The binder covered a broad face of the β-sheet of LolA, an outer membrane lipoprotein carrier protein from a Gemmatimonadota bacterium, along with neighbouring loops and short helical stretches. This surface mixed aliphatic and aromatic side chains with charged groups and exposed backbone.

The target sequence: MTKMRHWIVWLILSQVSATPVKAQDIQAYDVLAGASLNYSNVDNFCAQFHQIIEVTLLNQARSGHGRMCQRQPDEFAMRFSEPAGDLVVVDGESVWTFYPSMDKQQVLKFSGLNSDGRFNFYKNLLTNPRDRFRAFHQGIEAIDSNRAHKILMEPKEDQGFRFAVVWIDIESELIIKIEVHDSNESIRTIMLTDIQLDAEIADDEFRFIPPAGARVIIR

The starting design, a 64-residue minibinder: EEELFQRLKKDDSPNAKEAVFNFYRKYIYRLPLSFAKMFSGDKDFFKRIEDAIEETKEEIKALL

Backbone model:
Amino acid sequence: MTKMRHWIVWLILSQVSATPVKAQDIQAYDVLAGASLNYSNVDNFCAQFHQIIEVTLLNQARSGHGRMCQRQPDEFAMRFSEPAGDLVVVDGESVWTFYPSMDKQQVLKFSGLNSDGRFNFYKNLLTNPRDRFRAFHQGIEAIDSNRAHKILMEPKEDQGFRFAVVWIDIESELIIKIEVHDSNESIRTIMLTDIQLDAEIADDEFRFIPPAGARVIIR
Amino acid sequence: EEELFQRLKKDDSPNAKEAVFNFYRKYIYRLPLSFAKMFSGDKDFFKRIEDAIEETKEEIKALL
């Protein structure tokens, strides 16, 4: 016995946007758009980086620093001075990770990445941000001698993290700090100093050769 | 899992040594995963790293 109740009801849904959030979104998206335009003219850059990783499960933090370089379309390198020798290198074909501070006998290699999804310092946050993130301007913050827009970014769809905070320098319109809150209760913060656009980059900056005797774990 | 890891680091048996190696590998995988989440929009890359972590966990269990 089929019960059929078909009601065609014209529902006028209240389209109440959260007004304070909407106003904050407009300012945040304007800042993100300015940074995106600024980066559209950057072929390569290098910077000094400082990183803090907080692992909430272990109630511990790890810090490090080194040099980060990037060159379009597909080359990225983070090379640590502390811990010395730790690295992430993207050579245009594979992602290499080597953390001798933890284990000198293992190298991780990841191949077959989608070219649009390879490592890039800024594209994941700055590409189509209105479609991909809810963005909230959190005010102006001093970072060293610079002033920056602080922007909270919540993914609209699963990006593998709960939210990110990005600091965009008011004058240069470059990202100088990113904080990513992982779904697994880890927090990674990277801060850049001495950003050099169109830097001189050594030919081997984006190359990695595994040390002799190390296991190469290919994924 | 922290107490197990510290106990295994003191054990000279071949299985314990390989388990310690796999514990380090599991922790090392978390770093590129965090980088990918920060700098990459490639969800297949996240999945590959997450799968590698789970496989490494099973390898540790098989040694114990």
């Amino acid at each position: 016995m089929t019960k059929m109740r078909h009601w065609i009801v014209w529902l006028i849904l209240s389209q109440v946007s959260a007004t304070p959030v909407k106003a904050q979104d407009i300012q945040a998206y304007d800042v993100l758009a300015g940074a995106s335009l600024n980066y559209s003219n950057v072929d390569n850059f290098c910077a000094q980086f400082h990183q803090i990783i907080e692992v909430t499960l272990l109630n511990q933090a790890r810090s490090g620093h080194g040099r980060m370089c990037q060159r379009q379309p597909d080359e990225f390198a983070m090379r640590f001075s502390e811990p010395a020798g730790d690295l992430v290198v993207v050579d245009g074909e594979s992602v290499w990770t080597f953390y001798p501070s933890m284990d000198k006998q293992q190298v991780l290699k990841f191949s077959g990445l989608n070219s649009d999804g390879r490592f890039n310092f800024y594209k994941n946050l700055l590409t189509n941000p209105r479609d991909r993130f809810r963005a909230f301007h959190q005010g102006i913050e001093a970072i060293d001698s610079n002033r920056a827009h602080k922007i909270l970014m919540e993914p609209k769809e699963d990006q593998g993290f709960r939210f990110a905070v990005v600091w965009i320098d008011i004058e240069s319109e470059l990202i100088i700090k990113i904080e990513v809150h992982d779904s697994n209760e880890s927090i990674r913060t990277i801060m850049l100093t001495d950003i050099q656009l169109d830097a001189e980059i050594a030919d081997d900056e984006f190359r990695f050769i595994p040390p002799a005797g190390a296991r190469v774990i290919i994924r | 899992e922290e107490e197990l890891f510290q106990r295994l680091k003191k054990d000279d048996s071949p299985n314990a040594k390989e388990a310690v190696f796999n514990f380090y590998r599991k922790y090392i995988y978390r770093l590129p995963l965090s980088f990918a989440k920060m700098f990459s929009g490639d969800k297949d890359f996240f999945k590959r790293i997450e799968d590698a972590i789970e496989e490494t966990k099973e390898e540790i269990k098989a040694l114990l």

All structures and outcomes here came from computed predictions, and no affinity was measured. The binder met the target through its second and third helices and the loop between them. Each mutant carried one replacement in the binder and was compared with the baseline, the best design up to that point.

## Mutant 1: F35V

Binder Phe35, in helix 2, lay against target Met78, Val88, Phe119 and Arg188. F35V was predicted to render the binder far less potent at binding the target. The mutant had no reliable bound structure. Valine kept the hydrophobic character but was probably too short to fill the space of the ring.

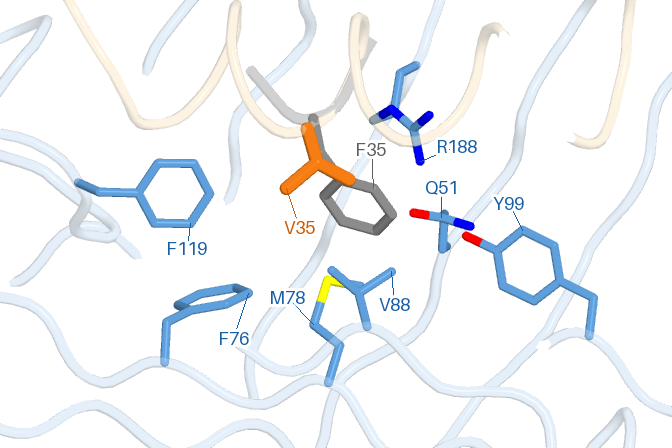
F35V near target Met78, Val88, Phe119 and Arg188, with the old side chain gray, the new one orange and target residues blue. Only one of the repeated predictions is pictured each time, with dashes for its possible hydrogen bonds; the text counts only contacts that most of the models share.

## Mutant 2: Y27K

Binder Tyr27, in helix 2, only grazed target Met102. The predicted effect of Y27K on binding was positive, and the replacement entered the baseline. Lys27 rested against Met102, while binder Ala36 and Ser40 gained contact with target Phe119. A flexible chain may have fitted beside the methionine more easily than a rigid ring.

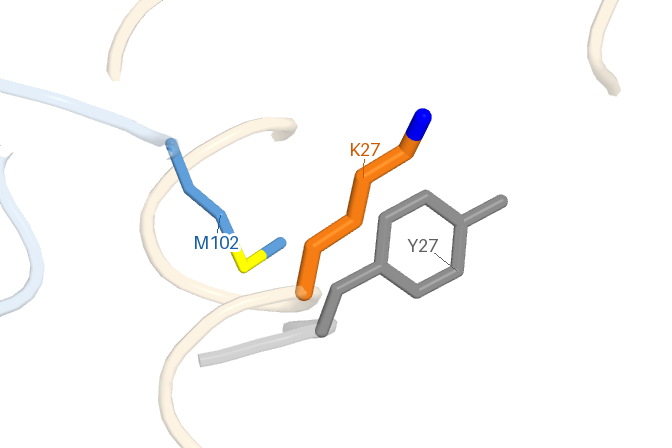
Y27K beside target Met102.

## Mutant 3: R25E

Binder Arg25, in helix 2, leaned on target Gln106 and Ile217. The R25E mutant was expected to bind much less avidly than the baseline. It could not be placed on the target with confidence. Glutamate reversed the charge and shortened the side chain, perhaps sacrificing the packing that arginine's long stem supplied.

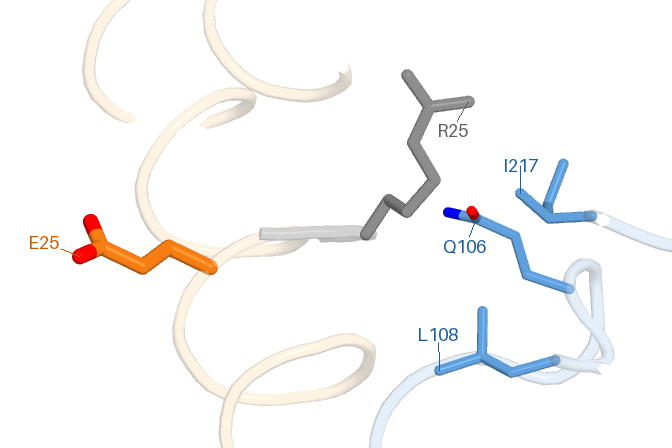
R25E laid onto the earlier design's pose, with target Gln106, Leu108 and Ile217.

## Mutant 4: D42Y

Binder Asp42, in the loop between helices 2 and 3, touched target Gly117. What D42Y produced in the prediction was much weaker binding. No dependable complex emerged. Aspartate often stabilizes turns, and a bulky ring may have disturbed this one or crowded the target backbone.

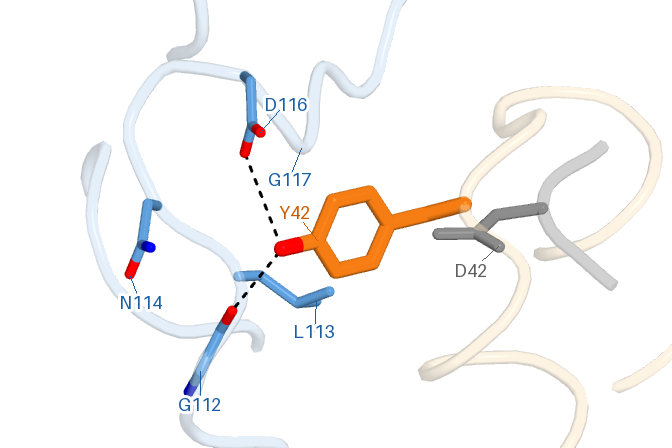
D42Y near target Leu113, Asn114, Asp116 and Gly117.

## Mutant 5: F46Y

Binder Phe46, in helix 3, rested on target Gln159. F46Y rendered the binder more potent in the prediction and joined Y27K in the baseline. Tyr46 kept that contact, touched target Gly160, and hydrogen-bonded to Asp158 and the Gly160 backbone. Nearby, the backbones of binder Ser40 and Gly41 gained hydrogen bonds to target Asn124 and Asp116, respectively. The added hydroxyl probably suited this polar target loop while the ring preserved the packing.

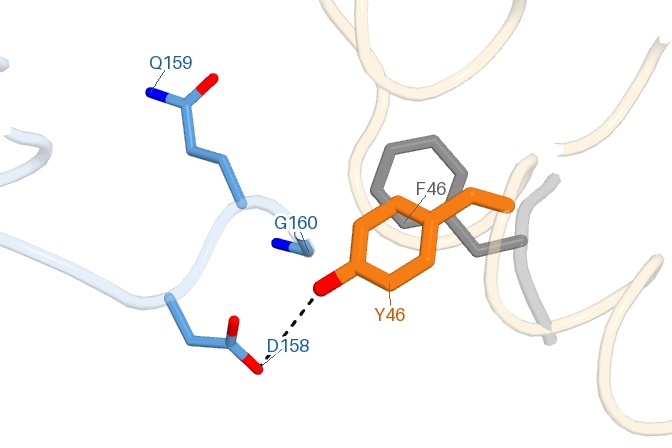
F46Y beside target Asp158, Gln159 and Gly160.

## Mutant 6: R48W

Binder Arg48, in helix 3, hydrogen-bonded to the backbone of target Ser111 and Arg219. The computed effect of R48W on binding was strongly negative. The mutant's position on the target was uncertain. A rigid indole with a single donor probably could not bridge both backbone sites as arginine had.

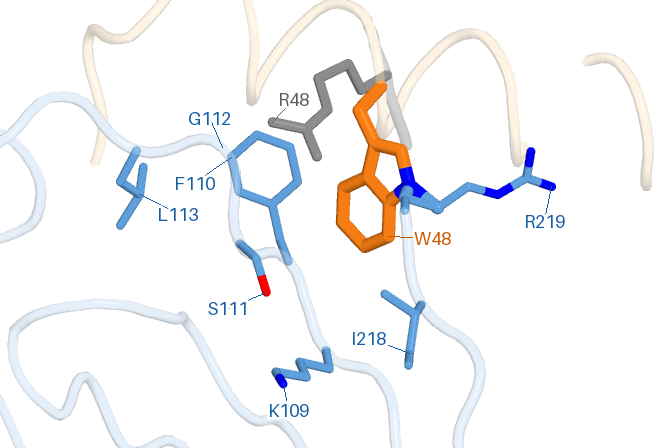
R48W near target Phe110, Ser111, Leu113 and Arg219.

## Mutant 7: E55N

Binder Glu55, in helix 3, formed a salt bridge with target Arg219. The E55N mutant was expected to bind about as avidly as the baseline, which kept its glutamate. Asn55 made no lasting target contact. Binder Lys37 gained packing against target Asp182, and binder Met38 lost touch with target Ile178. The bridge to the target's last residue apparently contributed little, perhaps because it was exposed to water.

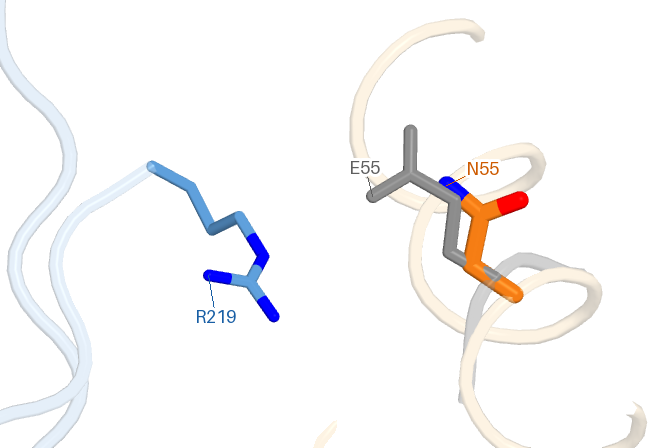
E55N beside target Arg219.

## Mutant 8: E18P

Binder Glu18, in helix 2, formed a salt bridge with target Arg215. E18P produced weaker predicted binding. Pro18 had no persistent partner on the target, and binder Phe21 lost contact with target Gln105. Losing the charge pair was a likely cause, although proline could also have strained the helix.

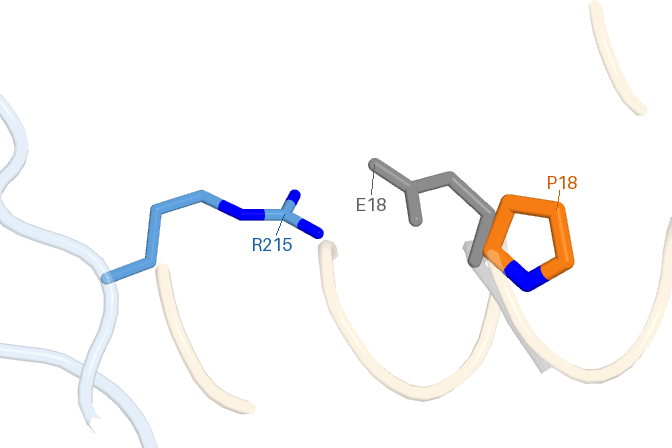
E18P beside target Arg215.

## Mutant 9: Y29E

Binder Tyr29, in helix 2, lay across target Leu108 and Phe110. Y29E was predicted to render the binder far less potent. No trustworthy binding arrangement was found. Exchanging a broad ring for a carboxylate probably left these hydrophobic side chains poorly covered.

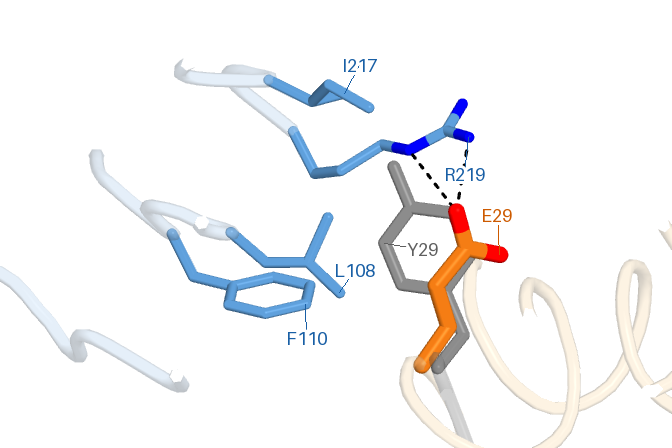
Y29E near target Leu108, Phe110, Ile217 and Arg219.

## Mutant 10: E18V

The baseline still had Glu18 paired with target Arg215. The modelled effect of E18V on binding was negative. As with proline, the bridge disappeared and binder Phe21 parted from target Gln105. A new salt bridge from binder Lys43 to target Glu157 did not compensate. Two different neutral residues giving the same losses pointed to the missing charge pair, though neither residue favors a helix.

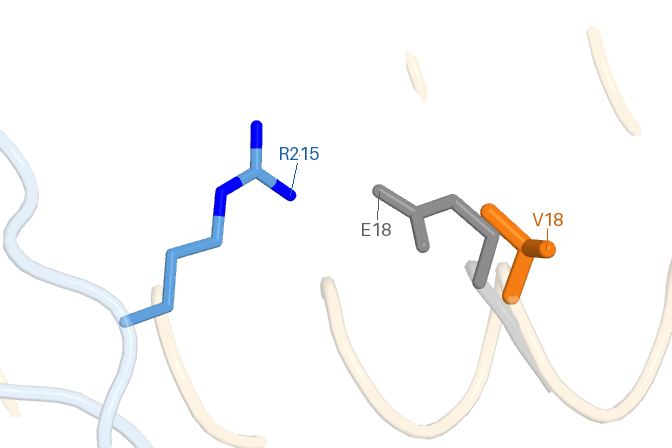
E18V beside target Arg215.

## Mutant 11: F21R

Binder Phe21, in helix 2, nestled against target Gln105, Gln106, Arg215 and Ile217, and made a backbone hydrogen bond with Gln106. The F21R mutant was expected to bind less avidly than the baseline. The hydrogen bond survived, but the packing vanished, and binder Arg21 and Arg25 both sat near the positive charge of target Arg215. Binder Ile28, Ala36 and Ser40 also lost contacts. Repulsion probably compounded the loss of the ring.

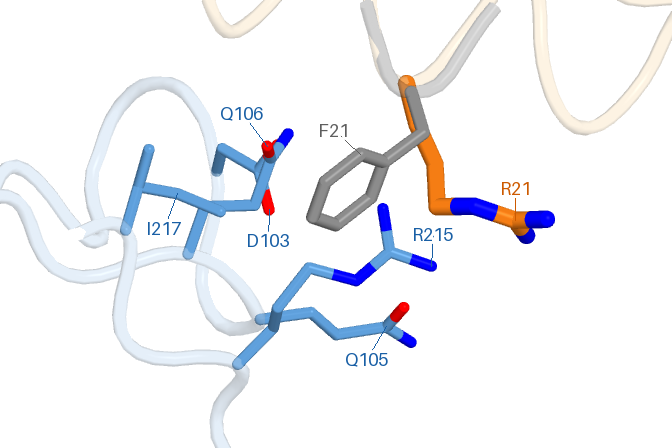
F21R near target Gln105, Gln106, Arg215 and Ile217.

## Mutant 12: S40V

Binder Ser40, at the end of helix 2, touched target Phe119 and hydrogen-bonded to the Gly117 backbone, while its own backbone bonded to target Asn124. What S40V produced was far weaker predicted binding. The modelled complex was unreliable. Valine removed the hydroxyl and added a branch, which may have been hard to accommodate so close to the target backbone.

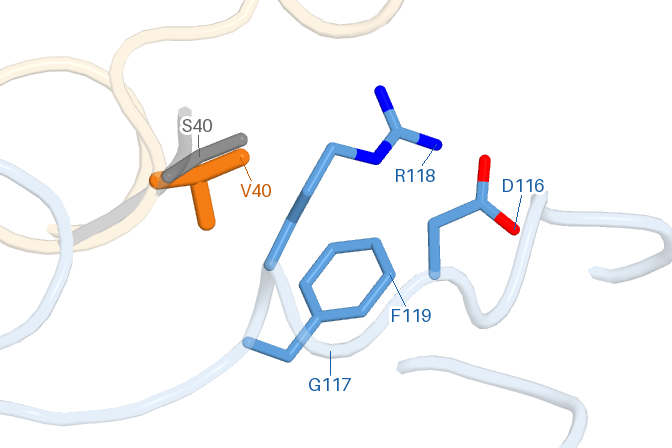
S40V near target Asp116, Gly117, Arg118 and Phe119.

## Mutant 13: I49T

Binder Ile49, in helix 3, pressed against target Phe110. I49T rendered the binder much less potent in the prediction. No convincing bound structure remained. Threonine kept the branching but was smaller and polar, probably a poor partner for the phenyl ring.

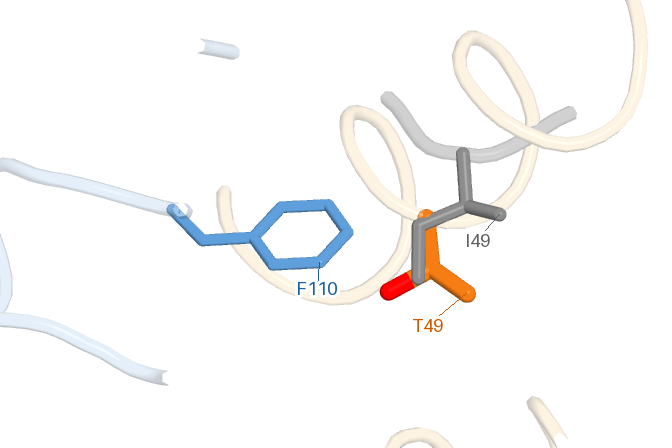
I49T beside target Phe110.

## Mutant 14: K37R

Binder Lys37, in helix 2, formed a salt bridge with target Asp182, touched Gly160 and hydrogen-bonded to its backbone. The lysine's own backbone bonded to target Asn124. The predicted effect of K37R on binding was negative. Arg37 retained all these interactions, so the contacts did not explain the decline. The larger guanidinium group may simply have fitted less well.

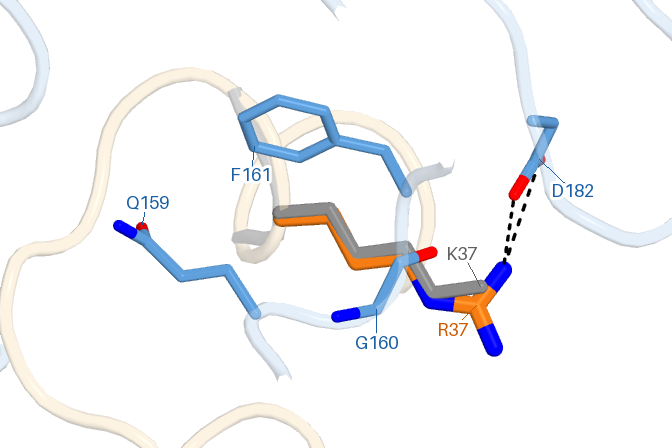
K37R near target Gln159, Gly160, Phe161 and Asp182.

## Mutant 15: K37N

Lys37 remained in the baseline, linking target Gly160 and Asp182. The K37N mutant was expected to bind far less avidly. Its placement on the target was doubtful. Short, neutral asparagine could not supply the salt bridge. Together with the milder decline for arginine, this suggested that charge and reach mattered most here, with lysine's slender shape also helping.

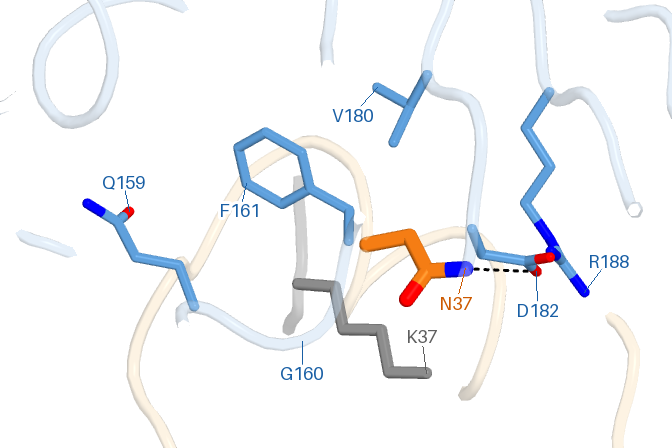
K37N near target Gly160, Val180, Asp182 and Arg188.

## Mutant 16: T56E

Binder Thr56, in helix 3, had no regular contact with the target. T56E produced much weaker binding in the prediction. The mutant lacked a credible bound arrangement, which the contacts could not account for. One possibility was that the added charge disturbed the packing of the binder's own helices.

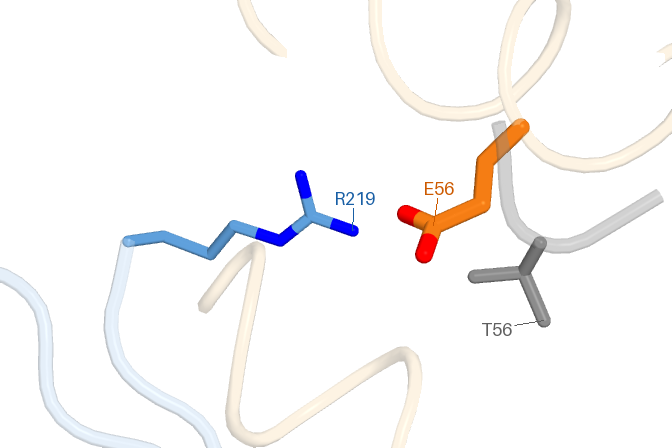
T56E laid onto the earlier design's pose, with target Arg219.

## Mutant 17: F35R

Binder Phe35 still sat among target Met78, Val88, Phe119 and Arg188. F35R was predicted to render the binder far less potent. The complex could not be modelled reliably. Arginine had the length that valine lacked, but would have brought a positive charge into a largely hydrophobic site beside Arg188. The two results suggested a need for both bulk and nonpolar character.

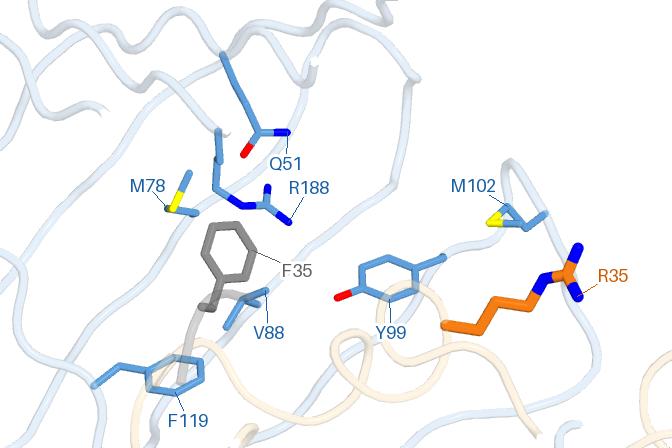
F35R laid onto the earlier design's pose, with target Met78, Val88, Phe119 and Arg188.

## Mutant 18: P32E

Binder Pro32, within helix 2, touched target Thr97, Tyr99 and Phe110. The computed effect of P32E on binding was strongly positive, and it entered the baseline. Glu32 kept only the Phe110 contact. Binder Arg25 gained packing on target Leu108 and binder Arg48 on target Phe110, while binder Tyr46 hydrogen-bonded to the backbone of target Gln159. Binder Ile28, Ala36 and Ser40 each gave up an interaction. These exchanges did not clearly explain so large a gain. Removing a proline may have let the helix settle better, so the benefit need not have come from the charge.

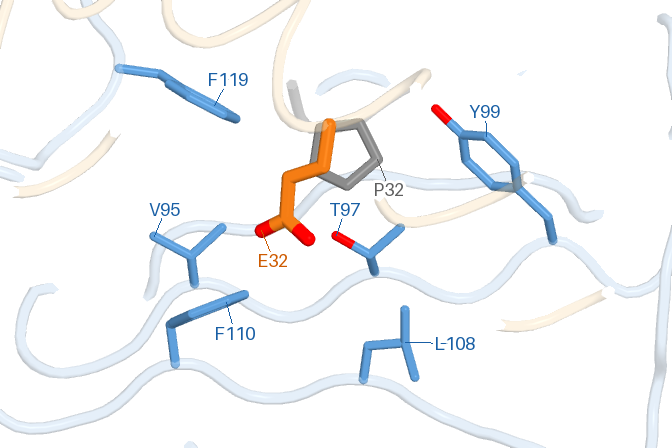
P32E near target Thr97, Tyr99, Leu108 and Phe110.

## The final design

The best design combined Y27K, F46Y and P32E. It had a confidently modelled interface and was predicted to bind far better than the starting design.

Its sequence: EEELFQRLKKDDSPNAKEAVFNFYRKKIYRLELSFAKMFSGDKDFYKRIEDAIEETKEEIKALL

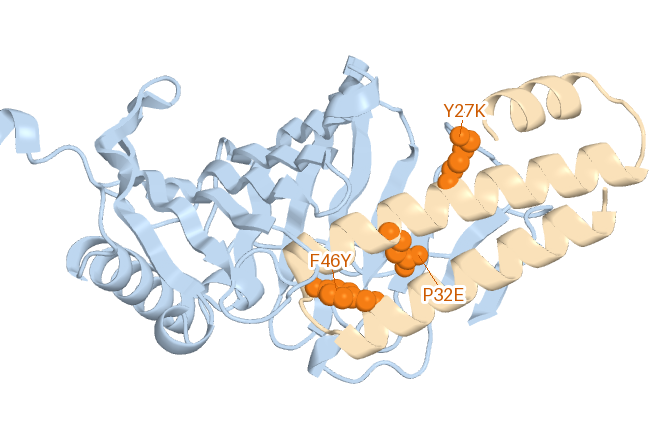
The whole final complex, with the target pale blue, the binder pale orange and the side chains that differ from the start as orange spheres.

## What the predictions favored

On the target's sheet, the predictions favored large nonpolar binder side chains: Phe35 by target Met78, Val88 and Phe119, Tyr29 and Ile49 on target Phe110, and Phe21 by target Gln106 and Ile217. Smaller, polar or charged replacements at these positions all lowered predicted binding. Binder Met38 and Phe39 also packed extensively but were never varied.

Around that core, the predictions favored well-matched polar groups: binder Lys37 for target Asp182, Glu18 for target Arg215, Arg48 for exposed target backbone, and Tyr46 for the loop around target Gln159. They preferred lysine to tyrosine at binder position 27 and glutamate to proline at 32, whereas the Glu55 salt bridge appeared dispensable.

The changes to avoid were added bulk at binder Ser40 or Asp42, a charge reversal at Arg25, and a positive charge facing target Arg188 or Arg215. Even arginine for Lys37, and glutamate for Thr56 outside the direct contacts, reduced predicted binding.